# Side-chain changes in a minibinder against ATP synthase subunit F

A proline marks the point where a hydrophobic strand gives way to a loop rich in charged residues in our target, A-type ATP synthase subunit F from Thermoplasma acidophilum. The binder is an 81-residue miniprotein with two helices.

Target sequence: MESCITVIGERDVVLGFRLLGIQHTIIAEGKDLLKKFLEVFQNPQCNIIIVSENVKNMMDKRTLRSVEISSKPLVVFIPLPGVREEETIEEMAKRILGIDIGNV

Starting binder: QNAKSKMILETAKKSFYQEVQEFLKKGEDEKQEIEENVSGKERDKKIDELKLEFAKRLKAKMKKYELAMKRFSKALEEVNQ

In silico complex, binder last:
Amino acid sequence: MESCITVIGERDVVLGFRLLGIQHTIIAEGKDLLKKFLEVFQNPQCNIIIVSENVKNMMDKRTLRSVEISSKPLVVFIPLPGVREEETIEEMAKRILGIDIGNV
Amino acid sequence: QNAKSKMILETAKKSFYQEVQEFLKKGEDEKQEIEENVSGKERDKKIDELKLEFAKRLKAKMKKYELAMKRFSKALEEVNQ
Repeated sequence: MESCITVIGERDVVLGFRLLGIQHTIIAEGKDLLKKFLEVFQNPQCNIIIVSENVKNMMDKRTLRSVEISSKPLVVFIPLPGVREEETIEEMAKRILGIDIGNV
Repeated sequence: QNAKSKMILETAKKSFYQEVQEFLKKGEDEKQEIEENVSGKERDKKIDELKLEFAKRLKAKMKKYELAMKRFSKALEEVNQ
């Protein structure tokens, strides 16, 4: 297993990373997204896997937990392009649910 | 490349923000259920308990994220060497 990055995801996800110069990219959508991700996760070429966040909803809790705690390979979930981040987590918590995590 | 690593880290941060938004939306759905089915002081008590529980769970999520990003940053340094 080498020190490199594999990117797995929808076309828009993958093309963004190809523009950044990442060579190990796999376009997969829908049912193929989960299948391809698990194949790579079980036999990784690279120590880092970047994968579309849509795969999270396709895994049961036990499998997702196993992926989240993995250190070799390290798995990072990413959103589709266009997600804004102008709001802090604290601001989002107050806006959506009315909670102040800064005081808890 | 430092710019490539920075862009990758920022993209991972966006994924965590979306995870938190979905988590908080579940809390909002539960709150609305309480408002529709419970009244008076019991409603207020259940809503306060819900908010406290979700605040504790969110803090735990943030701590796990911070640890994961430290591991990710170290792994990115190895790739860039």

The proline is target P79. All structures and effects on binding are computed rather than measured, and may be mistaken. Mutations are always in the binder, and the residues they touch belong to the target. Each mutant is built on and compared with the reference, the best design so far.

1. Y17→V shrinks an aromatic residue in helix 1. Its original contacts are unknown because the starting binder cannot be placed reliably. After this mutation, the binder is predicted to match the reference in affinity. The valine rests against target E85 and I89, but these contacts bring no evident advantage, and Y17 stays.

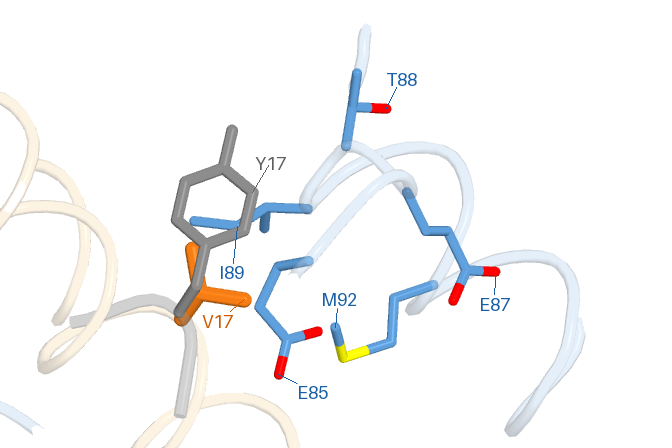
Y17→V near target E85, I89 and M92, with the old side chain gray, the new one orange and target residues blue. Here and below, any dashes link polar atoms that lie close in one sampled model; only those that persist from model to model count as bonds in the text.

2. M62→H and A75→H put polar rings at two nonpolar positions in helix 2, neither with known partners. Applied to the reference, the pair is computed to be binding-neutral. The placement remains uncertain, leaving no contacts to interpret, and neither histidine is kept.

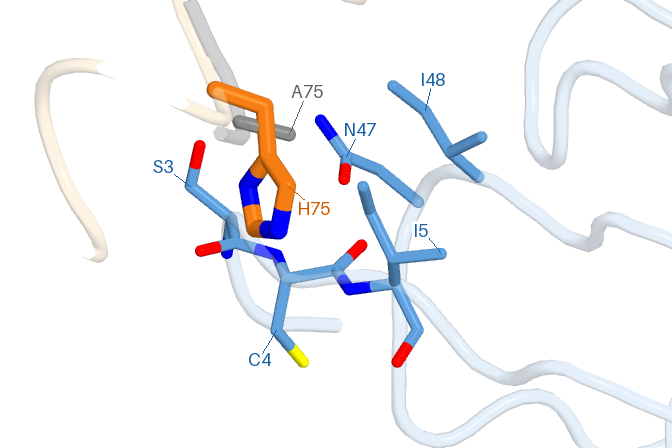
A75→H near target S3, N47 and I48, with the old binder laid onto the new pose.

3. K59→I replaces a flexible, charged residue of helix 2, also without known partners, with a branched hydrocarbon. Predicted affinity decreases relative to the reference. No dependable pose emerges to explain the loss, and K59 stays.

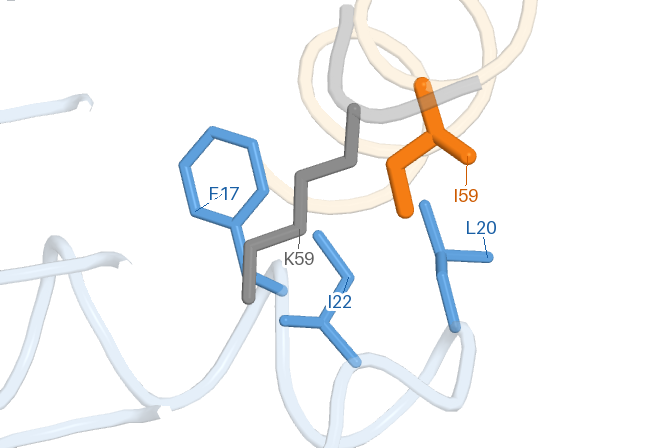
K59→I with target F17, L20 and I22, the old binder laid onto the new pose.

4. E10→R and K14→L in helix 1 accompany F54→Y in helix 2, all without established contacts. For this binder, the combination is predicted to help binding, and it becomes the reference. R10 forms a salt bridge with target E85, L14 lies against P79 and E85, and Y54 meets L97. The charge reversal plausibly suits the acidic loop, and leucine the proline ring, but their contributions cannot be separated.

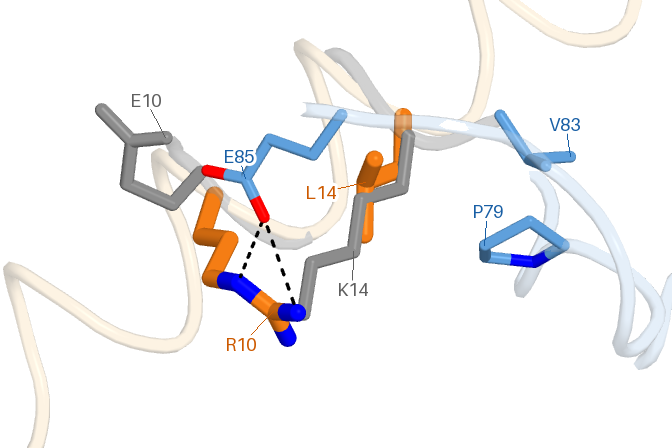
K14→L and E10→R beside target P79, V83 and E85.

5. T11→M alters a helix 1 residue resting on target I78. With it come E28→Y, at a position grazing I96 and L97, and R71→Y, at one grazing S70, S71 and L74. Together they probably make predicted binding weaker and are set aside. M11 reaches target F17, I78 and P79, Y71 lies on L74, and Y28 remains peripheral. A likely cost is that binder E19 now approaches the like charge of target E68.

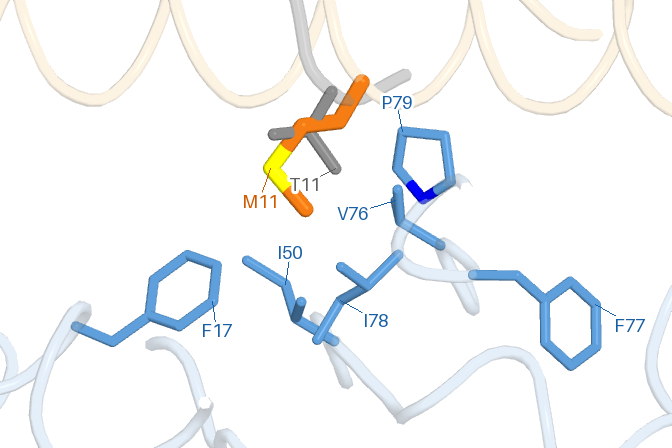
T11→M among target F17, I78 and P79.

6. S15→L and Y17→W enlarge two helix 1 residues. The serine hydrogen-bonds to the backbone of target F77, while the tyrosine covers I89 and M92. The modelled interaction loses strength against the reference, which stands. The binder can no longer be placed reliably. Leucine cannot supply the serine's hydrogen bond, a plausible cause, although the bulk of tryptophan may also matter.

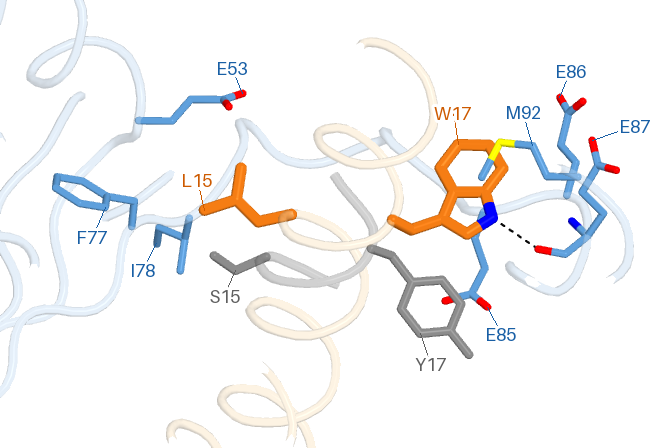
Y17→W and S15→L with target F77, E85 and M92.

7. Q18→Y, K51→W and V79→L add bulk on both helices. Q18 hydrogen-bonds to target E53 and the L80 backbone and touches P79 and V83; K51 meets I99; V79 sits against S3, C4 and I5. After these mutations, the binder is expected to show a large loss in affinity, so none is kept. With no reliable new pose, crowding and lost hydrogen bonds are only possible explanations.

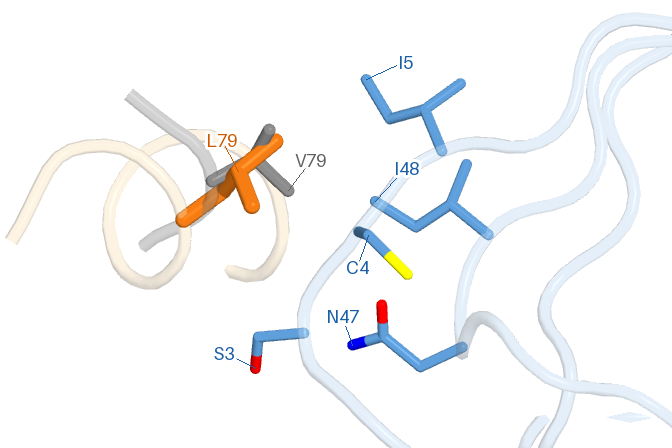
V79→L beside target S3, C4 and I5.

8. L14→Q changes the residue on target P79 and E85, Q18→F removes the amide bonded to E53 and L80, and A75→I enlarges a contact with I48. Applied to the reference, the set is predicted to be binding-neutral and is not adopted. Q14 adds a hydrogen bond to target E85, F18 touches E53, L80 and V83 without hydrogen bonds, and I75 also reaches L74. Gains and losses may cancel.

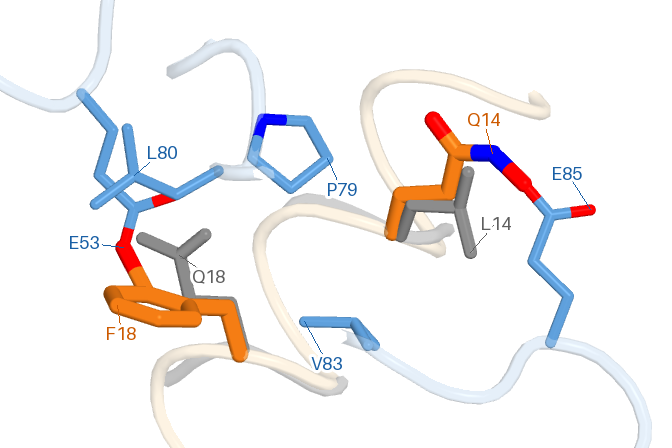
Q18→F and L14→Q near target E53, P79, L80 and E85.

9. K59→S shortens a helix 2 side chain that now lies along target I101 and V104. Computed affinity matches that of the reference, which is retained. The serine only brushes V104, and contacts elsewhere shift both ways. The lysine's packing seems either modest in value or readily compensated.

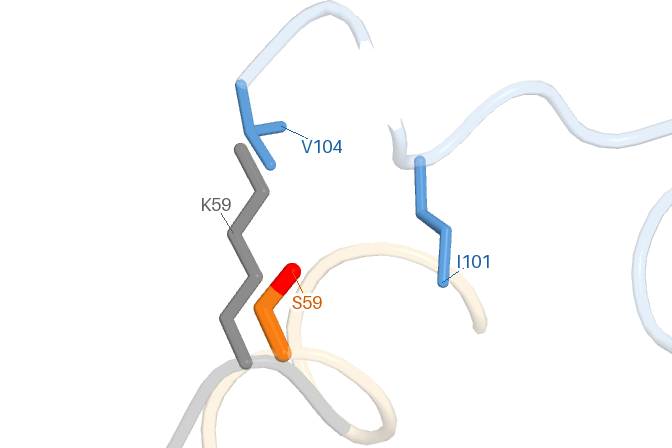
K59→S beside target I101 and V104.

10. K25→E reverses a helix 1 charge at the edge of target I96, and A68→F enlarges a helix 2 residue with no steady partner. For this binder, the pair is predicted to help binding greatly, and it becomes the reference. F68 lies on target L74 and V76, while E25 still only skims I96. An aromatic ring covering the hydrophobic strand is the likelier explanation, though neither mutation is tested alone.

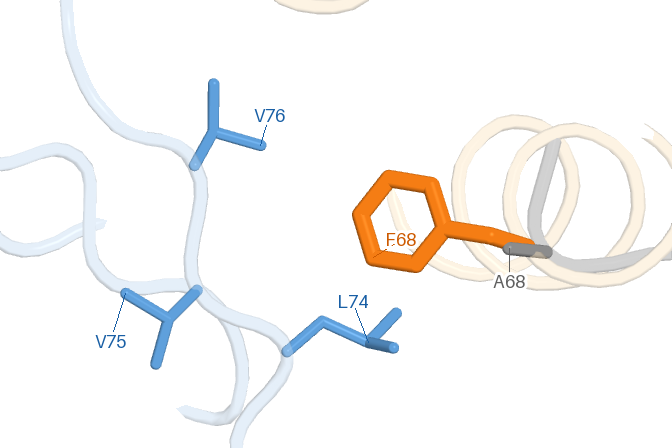
A68→F beside target L74, V75 and V76.

11. F72→L changes the residue one turn farther along helix 2, which contacts target I48, L74 and V76. This mutation makes predicted binding stronger and is carried forward. Leucine keeps the same partners, while binder F68 gains target V75, binder T11 gains I78 and binder K4 gains I22; binder A12 loses V76. The smaller side chain may let both helices settle more comfortably.

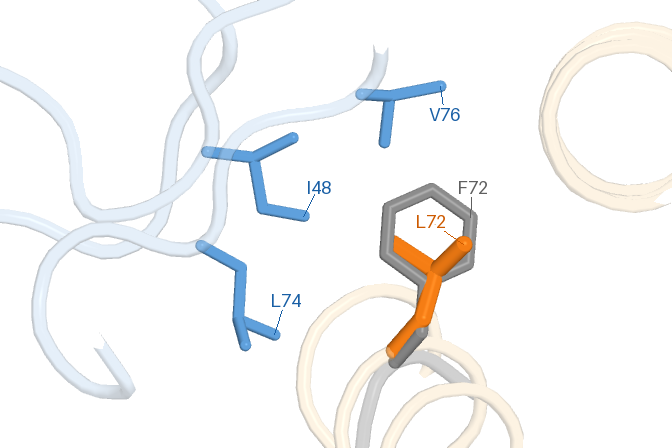
F72→L among target I48, L74 and V76.

12. L14→Q, S15→N and V79→I alter, respectively, the contact with target P79, V83 and E85, the hydrogen bond to the F77 backbone, and the contact with S3, C4 and I5. The modelled interaction loses much of its strength, and the reference stands. Q14 and I79 keep their partners, but N15 hydrogen-bonds to target K56 and merely touches F77. Binder R10 loses its salt bridge, and binder Q18 its bond to L80. The longer asparagine may displace helix 1, although the other mutations could contribute.

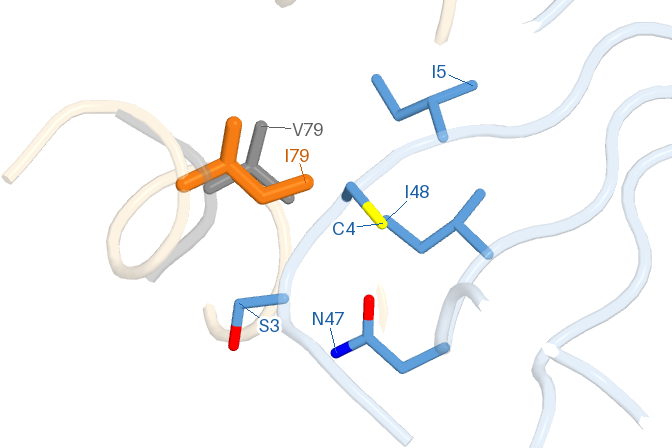
V79→I beside target S3, C4 and I5.

13. Q1→M changes the binder's free tip, E25→G removes a side chain now resting on target I96, and E28→L replaces one grazing I96 and L97. After these mutations, the binder is predicted to equal the reference in affinity, so they are dropped. L28 meets I96 as G25 largely withdraws, perhaps trading one contact for another.

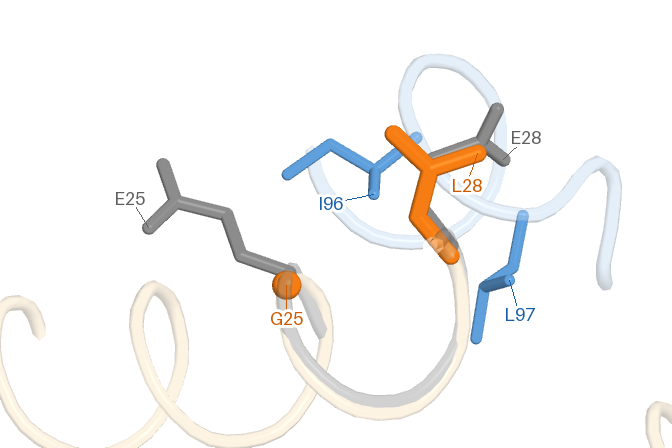
E28→L and E25→G near target I96 and L97.

14. Q18→L removes the amide bonded to target E53 and L80, E28→K reverses a charge near I96, and R71→K changes a residue lying on S71 and L74. Applied to the reference, the set is computed to be binding-neutral and is not kept. L18 retains only target V83, K28 meets I96, and K71 hydrogen-bonds to S71. Binder R10 also loses its salt bridge, suggesting that these polar links to the loop are dispensable or can be offset.

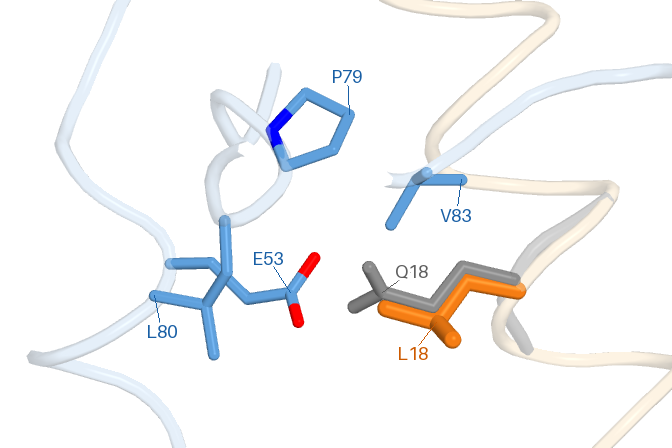
Q18→L among target E53, P79, L80 and V83.

15. T11→V removes a hydroxyl beside target I78, L14→Q adds an amide against P79, V83 and E85, and R71→K again alters the contact with S71 and L74. Predicted affinity is level with the reference, which stays. V11 still meets I78, while Q14 and K71 hydrogen-bond to target E85 and S71, respectively. Such bonds may gain little because they replace bonds to water.

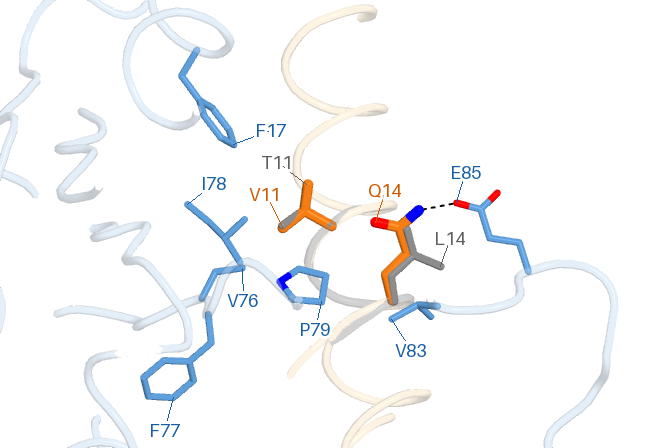
L14→Q and T11→V near target I78, P79, V83 and E85.

16. T11→V, beside target I78, now accompanies Y17→L, at a position covering I89 and M92, and E78→Y, at one scarcely reaching S3 and N47. For this binder, the combination is predicted to be neutral and is not adopted. V11 keeps target I78, L17 keeps only I89, and Y78 remains marginal. A new salt bridge from binder E19 to target K56 may offset the lost packing.

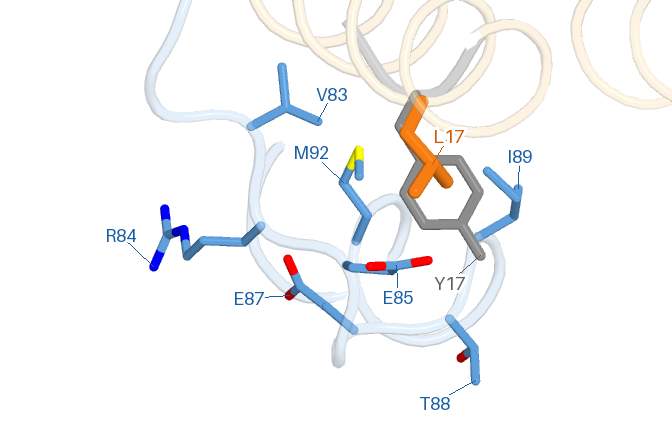
Y17→L near target E85, I89 and M92.

The best design overall is mutant 11, which carries E10→R, K14→L, K25→E, F54→Y, A68→F and F72→L. It has a confidently modelled interface and is predicted to bind far better than the start.

Final binder: QNAKSKMILRTAKLSFYQEVQEFLEKGEDEKQEIEENVSGKERDKKIDELKLEYAKRLKAKMKKYELFMKRLSKALEEVNQ

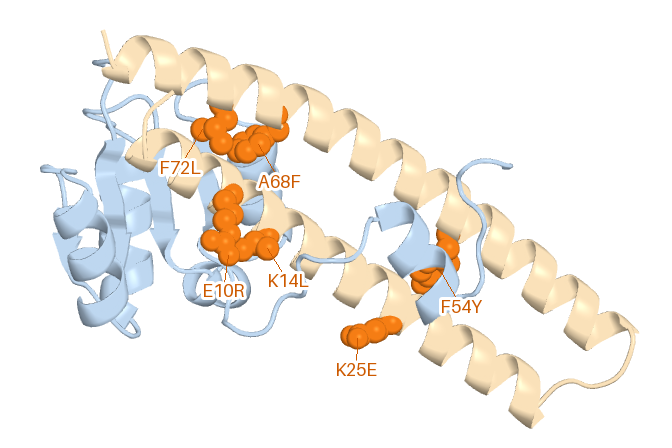
The final complex, with the target pale blue, the binder pale orange and side chains that differ from the start as orange spheres.

The predictions favor a binder that covers the target's hydrophobic strand residues I48, L74 and V76 with well-fitted nonpolar side chains: phenylalanine at binder position 68, and leucine in preference to phenylalanine at 72. Along helix 1, they favor a small hydrogen-bonding serine at 15 for the target F77 backbone. Arginine at 10 and leucine at 14 suit the loop around target P79 and E85, though glutamine at 14 can also serve. Binder Y17, V20, L24, Y54, L58 and M62 supply a largely nonpolar surface for the target stretch from I89 to I101.

Binder positions 18, 25 and 28 accept some quite different side chains with little predicted change, and extra surface hydrogen bonds bring no clear gain. The predictions argue against enlarging binder S15 or V79, although that evidence comes only from combined mutations, and more tentatively against bringing acidic side chains close to the target's glutamates.